# Mutations in a minibinder against a Spirosoma lipocalin-like domain-containing protein

Target sequence (possibly one domain of the protein): MKNLRSSRLFAWAIVIAIPIWFGSCKNDDNPVVATTTVEGSYKISALTIDPKALGLYTDVVAASKLFFNNSTCLNDITITFKTGGDATTDNPSSCQSLPVPVSTFTGIDATSKWTQSGNKLTITKGDGTKTEYTVLSTGTILGLQWQGTLNYPVPSATIYTYTMNLTKQ

Starting binder sequence (71 residues): QSLRERLEKILDALKEVETDKNFEDVLYIFATMSMDERVKEIFRDLLNRFKGGKTREEIKKDLEEYIKQAQ

Predicted starting complex, target first:
């Protein structure tokens, strides 16, 4: 039926990638386009959420500054997709005092694994949590889009679309 | 950024919130997650007042009083 009873456990414990699974995603491993690979090191240049979260914001980077006493954490991290399938996020000092890991907002922690098939990027965090991203662009700007719930600070079962632009270093 | 300036930005944000649920959620964020203890203390108080039955407009007026007193 149309009633999805949202539970806080669902929003906190469920892999964000599950809402993406509502689409019938056929994983066709051919062709793999090496020239469109995500490999590289990146800074976040934009992170947006749609529809507006809390009736308040679409710009997650700006909201993090409002909520976290002008923290520059989301500006300061470097996300790296290494040849061989390792993905890492560093831990600058601006992130160390936040109440949650930065991977709560990005889906990518310090010990993540990545795989790519066409425009589908799958990240598996160190705890086994998977997030599936649609690759919108590669090169100087890596554009990633995914669907998920709002996990922190107030969980919501509403499905949001996140878009992250990463500028290659 | 002075306490006054921070509280003014939060007030501006709260003016855009159109439901009691979202308003309570924003109060909760500042009451629990601000790295500025002065902000946390203020928003713990405002959250308690809101849960106690004050309206969103009354809470925004209470915040304006804190702003008047702030440096």
């Amino acid at each position: 039926m149309k009633n999805l009873r949202s539970s806080r456990l669902f929003a906190w414990a469920i892999v964000i990638a599950i809402p993406i699974w509502f689409g019938s995603c056929k994983n066709d491993d051919n062709p793999v386009v090496a020239t469109t690979t995500v490999e590289g090191s990146y800074k976040i240049s934009a992170l947006t959420i749609d529809p507006k979260a809390l009736g308040l914001y679409t710009d997650v980077v700006a909201a993090s500054k409002l909520f976290f006493n002008n923290s520059t954490c989301l500006n300061d991290i470097t996300i790296t997709f290494k040849t061989g399938g390792d993905a890492t996020t560093d831990n600058p000092s601006s992130c160390q005092s936040l109440p949650v890991p930065v991977s709560t907002f990005t889906g990518i922690d310090a010990t993540s694994k990545w795989t790519q098939s066409g425009n589908k990027l799958t990240i598996t965090k160190g705890d086994g949590t998977k997030t599936e991203y649609t690759v919108l662009s590669t090169g100087t700007i890596l554009g990633l889009q995914w669907q998920g719930t709002l996990n922190y600070p107030v969980p919501s079962a509403t499905i949001y679309t996140y878009t992250m632009n990463l500028t290659k270093q | 950024q002075s306490l006054r300036e921070r509280l003014e930005k939060i007030l501006d944000a709260l003016k855009e919130v159109e439901t009691d649920k979202n308003f309570e959620d924003v109060l909760y964020i500042f009451a629990t997650m601000s790295m500025d203890e002065r902000v946390k203390e203020i928003f713990r108080d405002l959250l308690n007042r809101f849960k106690g039955g004050k309206t969103r407009e009354e809470i925004k007026k209470d915040l304006e009083e804190y702003i008047k007193q702030a440096q």

The site on this lipocalin-like target is largely hydrophobic. It comprises a helical stretch, Lys65 to Phe68, and loop residues that include Leu54, Leu56, Asn69, Pro99, Tyr152, Pro153 and Val154. All structures and binding outcomes described here come from computation, not experiment.

Helix 2 of the starting binder supplies most of the contacts, through Asn22, Asp25, Val26, Ile29, Phe30 and Met33, with Met35 contributing from the loop that follows. On helix 1, Arg6 meets target Asn69 and Ala13 meets target Leu56. Each design is made from the running best, initially the starting binder, and compared with it.

## 1. A13W+I29E

With A13W+I29E, predicted binding comes out far weaker than for the running best. Before the mutations, binder Ala13 lies against target Leu56, and binder Ile29 against target Phe67 and Pro153. The variant cannot be placed reliably on the target, so its contacts are unknown. Tryptophan may be too bulky, or glutamate may bring a charge into a nonpolar patch, but the two effects cannot be separated. Neither mutation is kept.

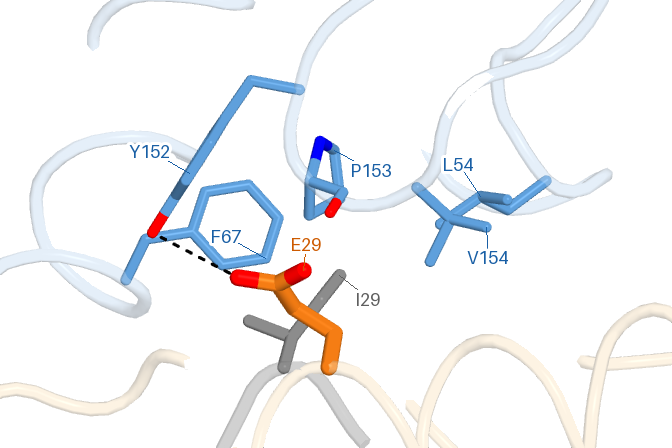
The I29E mutation, with the old side chain in gray, the new one in orange, and target Leu54, Phe67, Tyr152, Pro153 and Val154 in blue. Dashes in these pictures mark polar contacts in a single prediction; the text counts only contacts that most of the models share.

## 2. K9N

The K9N variant is expected to show binding on par with the running best. Lys9, on binder helix 1, only grazes target Leu66, and asparagine does the same. Neither the length nor the charge of lysine appears to matter much at this peripheral position. The mutation is not carried forward.

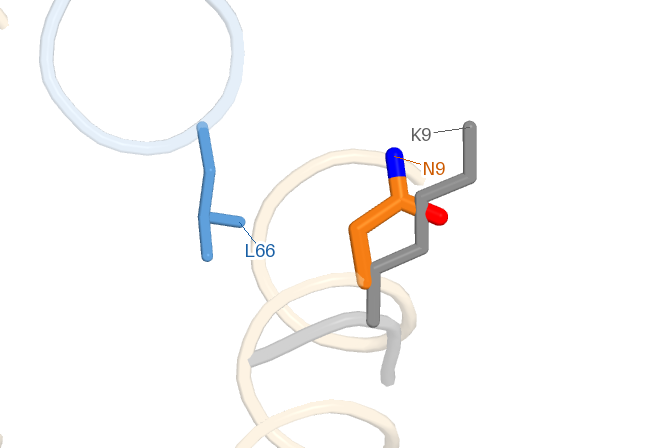
The K9N mutation beside target Leu66.

## 3. D25Y

Against this target, the D25Y variant is predicted to be a far worse binder than the running best. Asp25, on binder helix 2, sits against target Leu54 and Val154, whereas the tyrosine variant yields no dependable model of the complex. Although these neighbours are hydrophobic, the space beside them may be too tight for an aromatic ring. Asp25 stays.

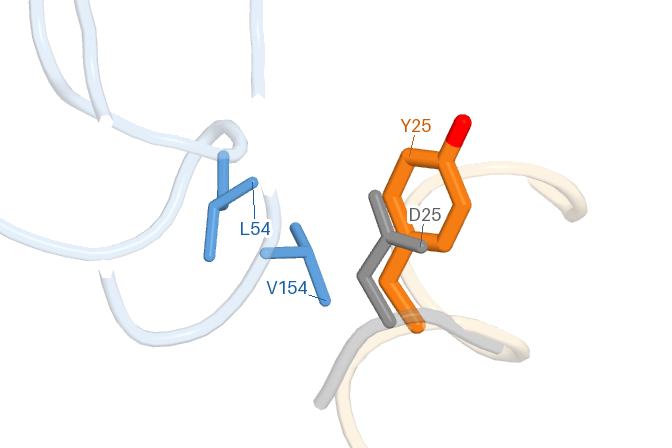
The D25Y mutation with target Leu54 and Val154.

## 4. D25H

D25H in the binder gives poorer predicted binding than the running best. Again the binding mode is uncertain, leaving it unclear what replaces the aspartate's contacts with target Leu54 and Val154. Histidine is smaller than tyrosine and costs less, which fits a size limit, though both mutations also remove a negative charge that may matter. The starting binder remains the running best.

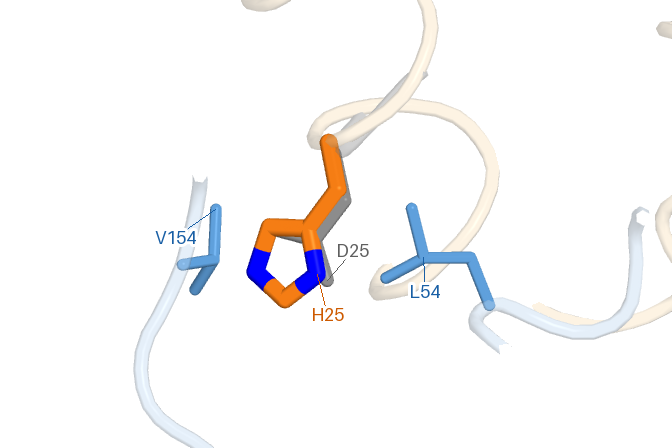
The D25H mutation with target Leu54 and Val154.

## 5. M33K+M35T

With M33K+M35T, computed binding comes out about equal to that of the running best. Binder Met33 rests against target Phe68, Pro99, Tyr152 and Pro153, of which lysine retains only Tyr152. In the binder loop, Thr35 meets target Phe68, where Met35 meets Asn69 and Ser97. Binder Val26 also picks up target Leu56.

The broad packing of Met33 thus seems dispensable, although the other changes could be offsetting its loss. The pair is not kept.

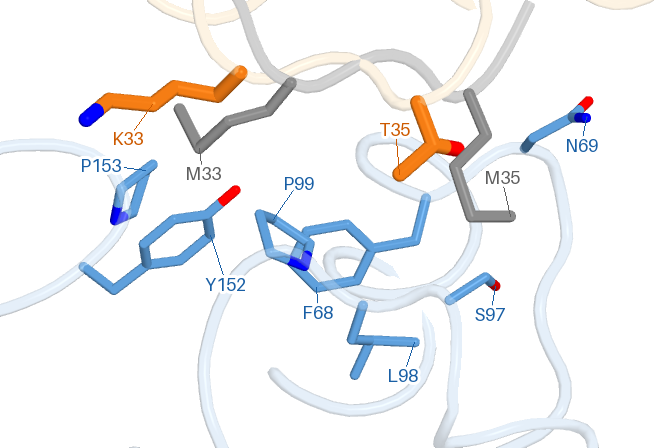
The M33K+M35T mutations with target Phe68, Asn69, Ser97, Pro99, Tyr152 and Pro153.

## 6. M33D

The M33D variant is expected to show far stronger binding than the running best. At the end of binder helix 2, aspartate gives up methionine's contacts with target Phe68 and Pro153, stays against Pro99 and Tyr152, and forms a hydrogen bond to Tyr152. A carboxylate is a good acceptor for a tyrosine hydroxyl, and a short side chain has little flexibility to lose on binding. These advantages plausibly outweigh the reduced packing. M33D becomes the running best.

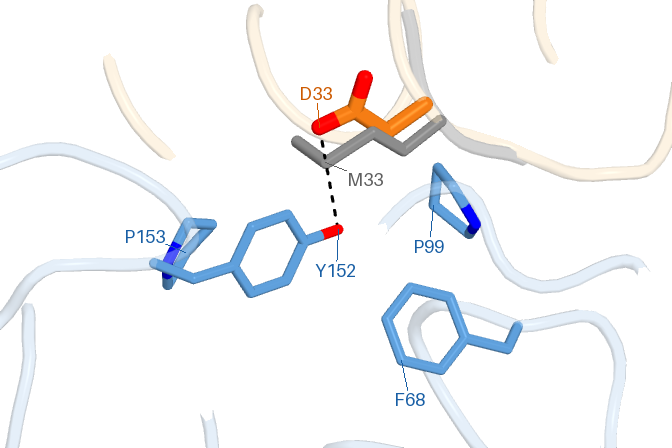
The M33D mutation with target Phe68, Pro99, Tyr152 and Pro153.

## 7. E16L+D33Y

Against this target, the E16L+D33Y variant is modelled as a worse binder than the running best. Glu16, on binder helix 1, only skims target Lys52, Gly55 and Leu56, while leucine settles against Leu56. Binder Tyr33 contacts target Tyr152 and Pro153 but lacks aspartate's hydrogen bond and its contact with Pro99. Binder Ile29 additionally reaches target Val154.

The missing hydrogen bond is a reasonable explanation, but a cost from E16L cannot be excluded. Both mutations are dropped.

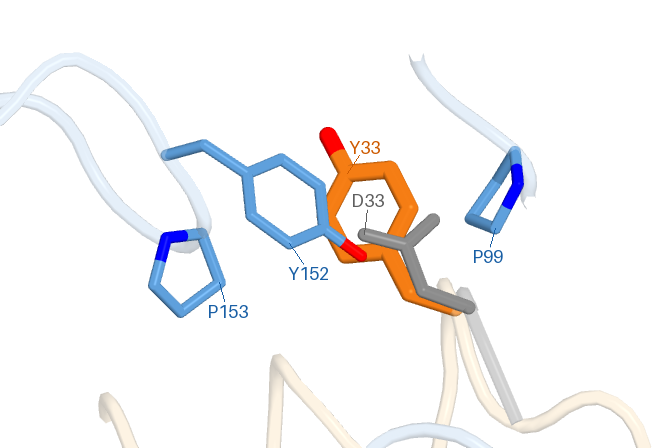
The D33Y mutation with target Pro99, Tyr152 and Pro153.

## 8. E16P

E16P in the binder is predicted to give poorer binding than the running best. Glutamate's already marginal contacts shrink to a light touch on target Gly55. Binder Ala13 loses its packing against target Leu56, although binder Arg6 gains a hydrogen bond to the backbone of target Leu66. Proline lacks the amide hydrogen that a regular helix needs, so it may distort this part of helix 1. Glu16 is retained.

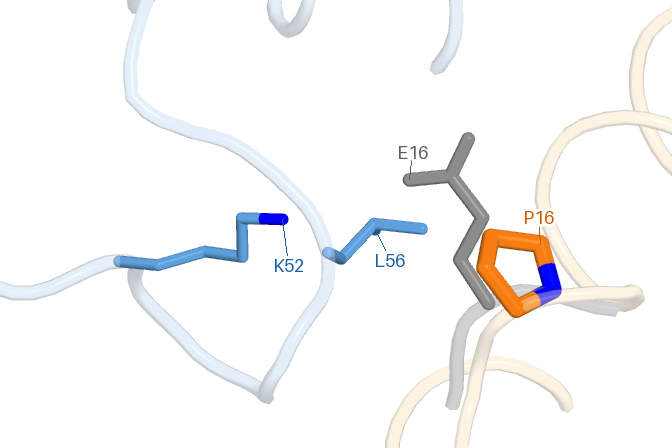
The E16P mutation with target Lys52 and Leu56.

## 9. R6P

With R6P, predicted binding comes out weaker than for the running best. Binder Arg6 lies against target Asn69 and hydrogen-bonds to it, whereas proline makes no persistent contact with the target. The cost probably reflects the loss of a long hydrogen-bond donor, perhaps together with strain in helix 1. The running best still carries M33D alone.

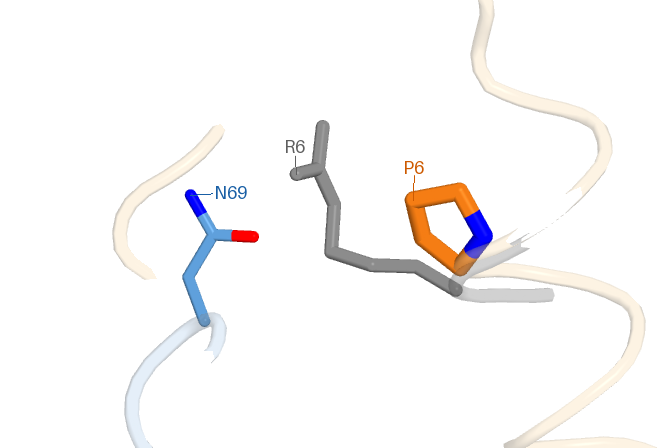
The R6P mutation beside target Asn69.

## 10. S34A

The S34A variant is expected to show stronger binding than the running best. Ser34, in the binder loop after helix 2, only brushes target Phe67, and alanine makes similarly faint contact with Phe67, Phe68 and Asn69. These local contacts do little to explain the gain.

Elsewhere, binder Arg6 acquires hydrogen bonds to the backbone of target Leu66 and Phe67. Removing the serine hydroxyl may therefore act indirectly, by letting the binder seat differently. S34A joins M33D in the running best.

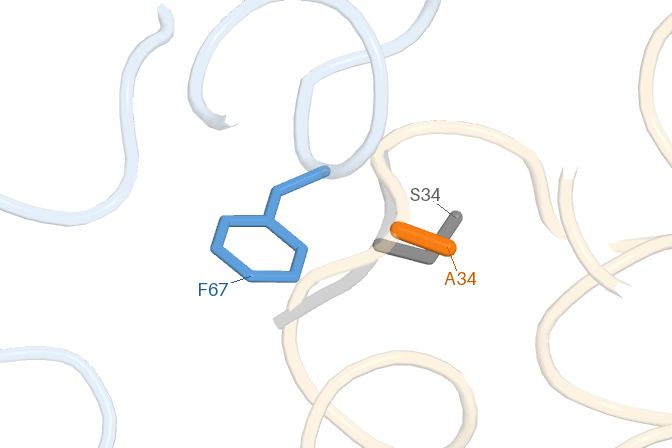
The S34A mutation beside target Phe67.

## 11. M35P+D36E

Against this target, the M35P+D36E variant is predicted to be a better binder than the running best. In this background binder Met35 contacts target Phe68, Ser97 and Leu98, while proline lies against Phe68 and Asn69. Binder Asp36 scarcely reaches target Asn69, but the longer glutamate rests against it and forms a hydrogen bond. Asn69 also gains a hydrogen bond from binder Gln1 and loses the one from binder Arg6.

Proline may stiffen the loop while glutamate supplies reach, though this design does not separate their contributions. Both are carried forward.

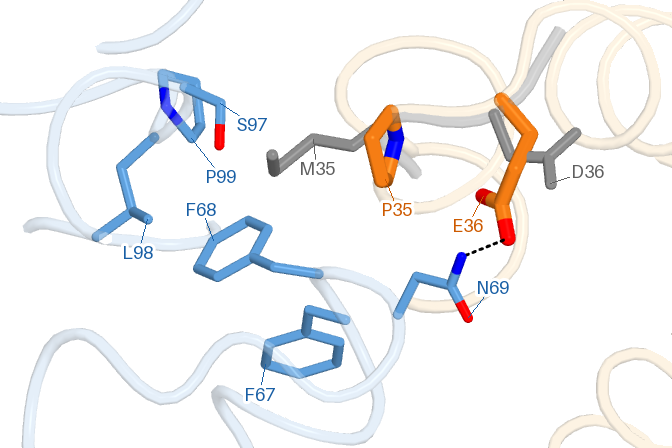
The M35P+D36E mutations with target Phe67, Phe68, Asn69, Ser97, Leu98 and Pro99.

## 12. F30G

F30G in the binder gives far poorer computed binding than the running best. Phe30, on binder helix 2, presses against target Leu66 and Phe67, and with glycine there no trustworthy binding mode emerges. Glycine removes the ring that covers these hydrophobic residues and also tends to destabilize helices, so both effects may contribute. Phe30 stays.

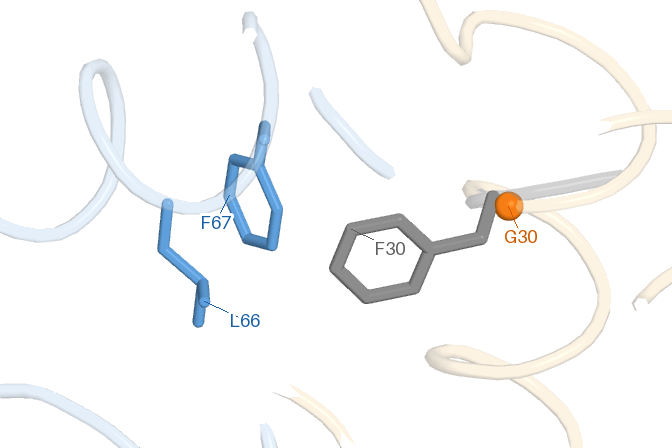
The F30G variant overlaid on the earlier design's pose, with target Leu66 and Phe67.

## 13. R6K

With R6K, modelled binding comes out far weaker than for the running best. Binder Arg6 hydrogen-bonds to the backbone of target Leu66 and Phe67 and lies along Asn69, whereas lysine hydrogen-bonds to Asn69 instead. Binder Glu36 loses its hold on Asn69, binder Gln1 switches to target Asn70, and binder Ala13 gains contact with target Leu56.

Positive charge alone appears insufficient. Arginine's broad guanidinium group can span neighbouring backbone carbonyls, an arrangement that lysine seems unable to reproduce here. The mutation is discarded.

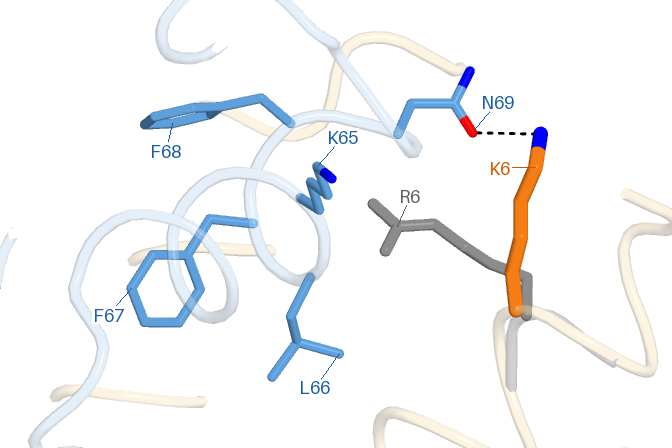
The R6K mutation with target Lys65, Leu66, Phe67, Phe68 and Asn69.

## 14. P35K

The P35K variant is expected to show weaker binding than the running best. Binder Pro35 sits against target Phe68 and Asn69, while lysine only grazes Ser97. Binder Ala13 again gains contact with target Leu56. Because binder Glu36 is unchanged, this comparison favors proline over lysine in its own right, presumably for its compact packing or its restraint of the loop. Pro35 is retained.

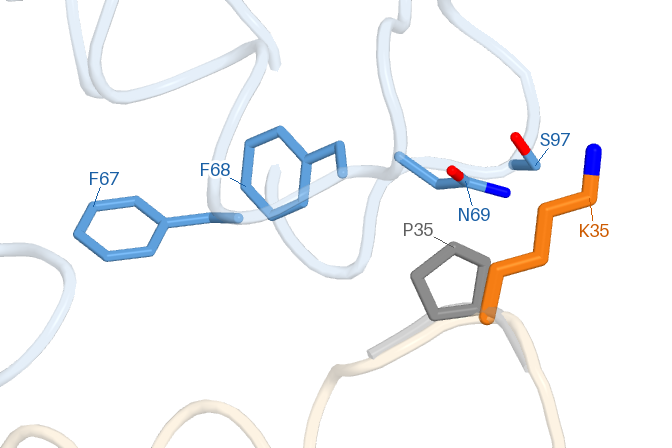
The P35K mutation with target Phe67, Phe68, Asn69 and Ser97.

## 15. D33M+P35M

Against this target, the D33M+P35M variant is predicted to be a far worse binder than the running best. Binder Met33 contacts target Tyr152 and Pro153, giving up aspartate's hydrogen bond to Tyr152 and its packing against Pro99. Binder Met35 keeps target Phe68 but trades Asn69 for Ser97.

The effects spread: binder Val17 leaves target Leu56, and binder Asn22 loses its hydrogen bond to the backbone of target Leu54. New contacts from binder Gln1 to target Asn70 and from binder Ala13 to Leu56 evidently do not compensate. The result agrees with designs 6 and 11, though the loss cannot be divided between the two reversions. Neither is kept.

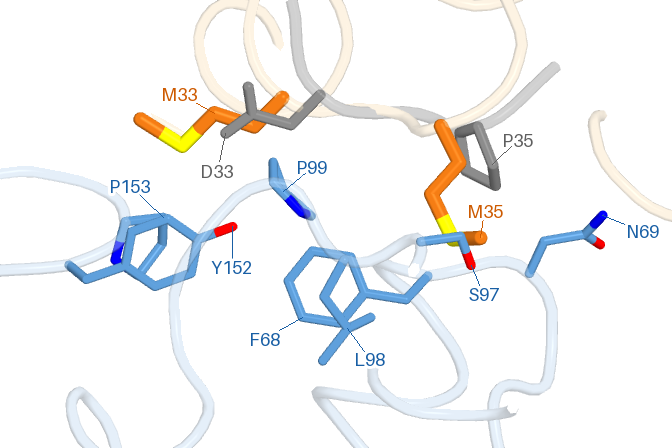
The D33M+P35M mutations with target Phe68, Asn69, Ser97, Pro99, Tyr152 and Pro153.

## 16. R6Y+F30L

R6Y+F30L in the binder is predicted to give far poorer binding than the running best. Binder Arg6 and Phe30 both engage target Leu66 and Phe67, by backbone hydrogen bonds and by packing respectively, and the variant has no reliable placement. Tyrosine probably cannot match arginine's hydrogen bonding, and leucine may cover the patch less fully than phenylalanine. Either could be responsible, and both are dropped.

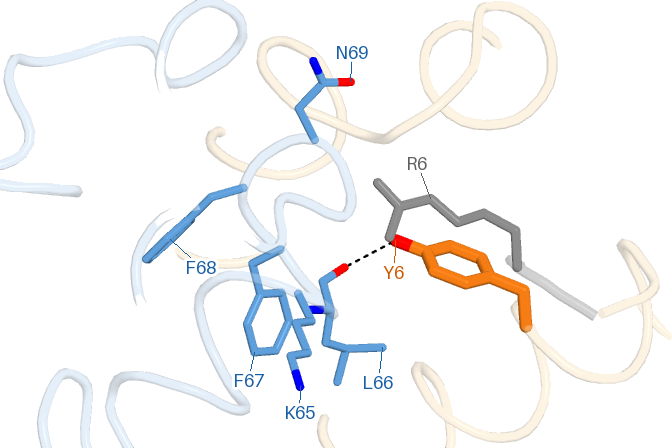
The R6Y mutation with target Lys65, Leu66, Phe67, Phe68 and Asn69.

## Final design and target preferences

The overall best design is M33D+S34A+M35P+D36E. It is predicted to bind far better than the starting binder, and its interface is modelled with confidence.

Final binder sequence: QSLRERLEKILDALKEVETDKNFEDVLYIFATDAPEERVKEIFRDLLNRFKGGKTREEIKKDLEEYIKQAQ

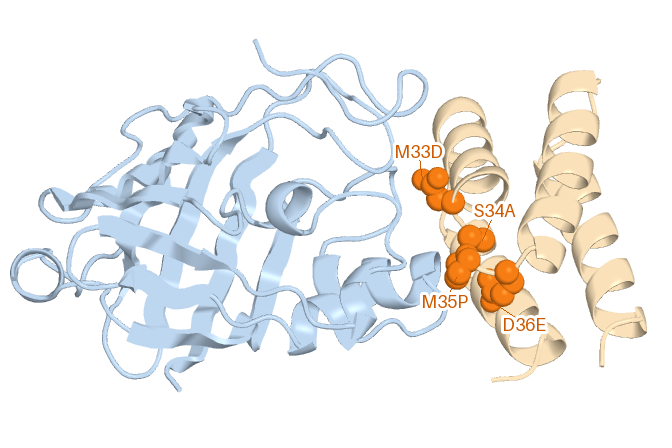
The final complex, with the target in pale blue, the binder in pale orange, and side chains that differ from the start as orange spheres.

The predictions favor a hydrophobic centre bordered by specific hydrogen bonds. Binder Ile29 and Phe30 provide the nonpolar bulk, together covering target Leu66, Phe67 and Pro153. Around them, the preferred binder residues are arginine at position 6 for the backbone of target Leu66 and Phe67, aspartate at 33 for target Tyr152, and the compact aspartate at 25 beside target Val154. In the binder loop, Ala34 followed by Pro35 and Glu36 suits the surface around target Phe68 and Asn69, although Glu36 is never tested alone. Binder Gln1, Val17 and Asn22 also make contacts, but their preferences are unexplored.

The predictions disfavor aromatic rings at binder position 25, glycine at 30, proline at 6 or 16 in helix 1, and lysine at 6 or 35. A charge at 29 is suspect, on the evidence of a paired mutation only. At position 33, they favor a short hydrogen-bond acceptor over a larger side chain that simply touches more of the target.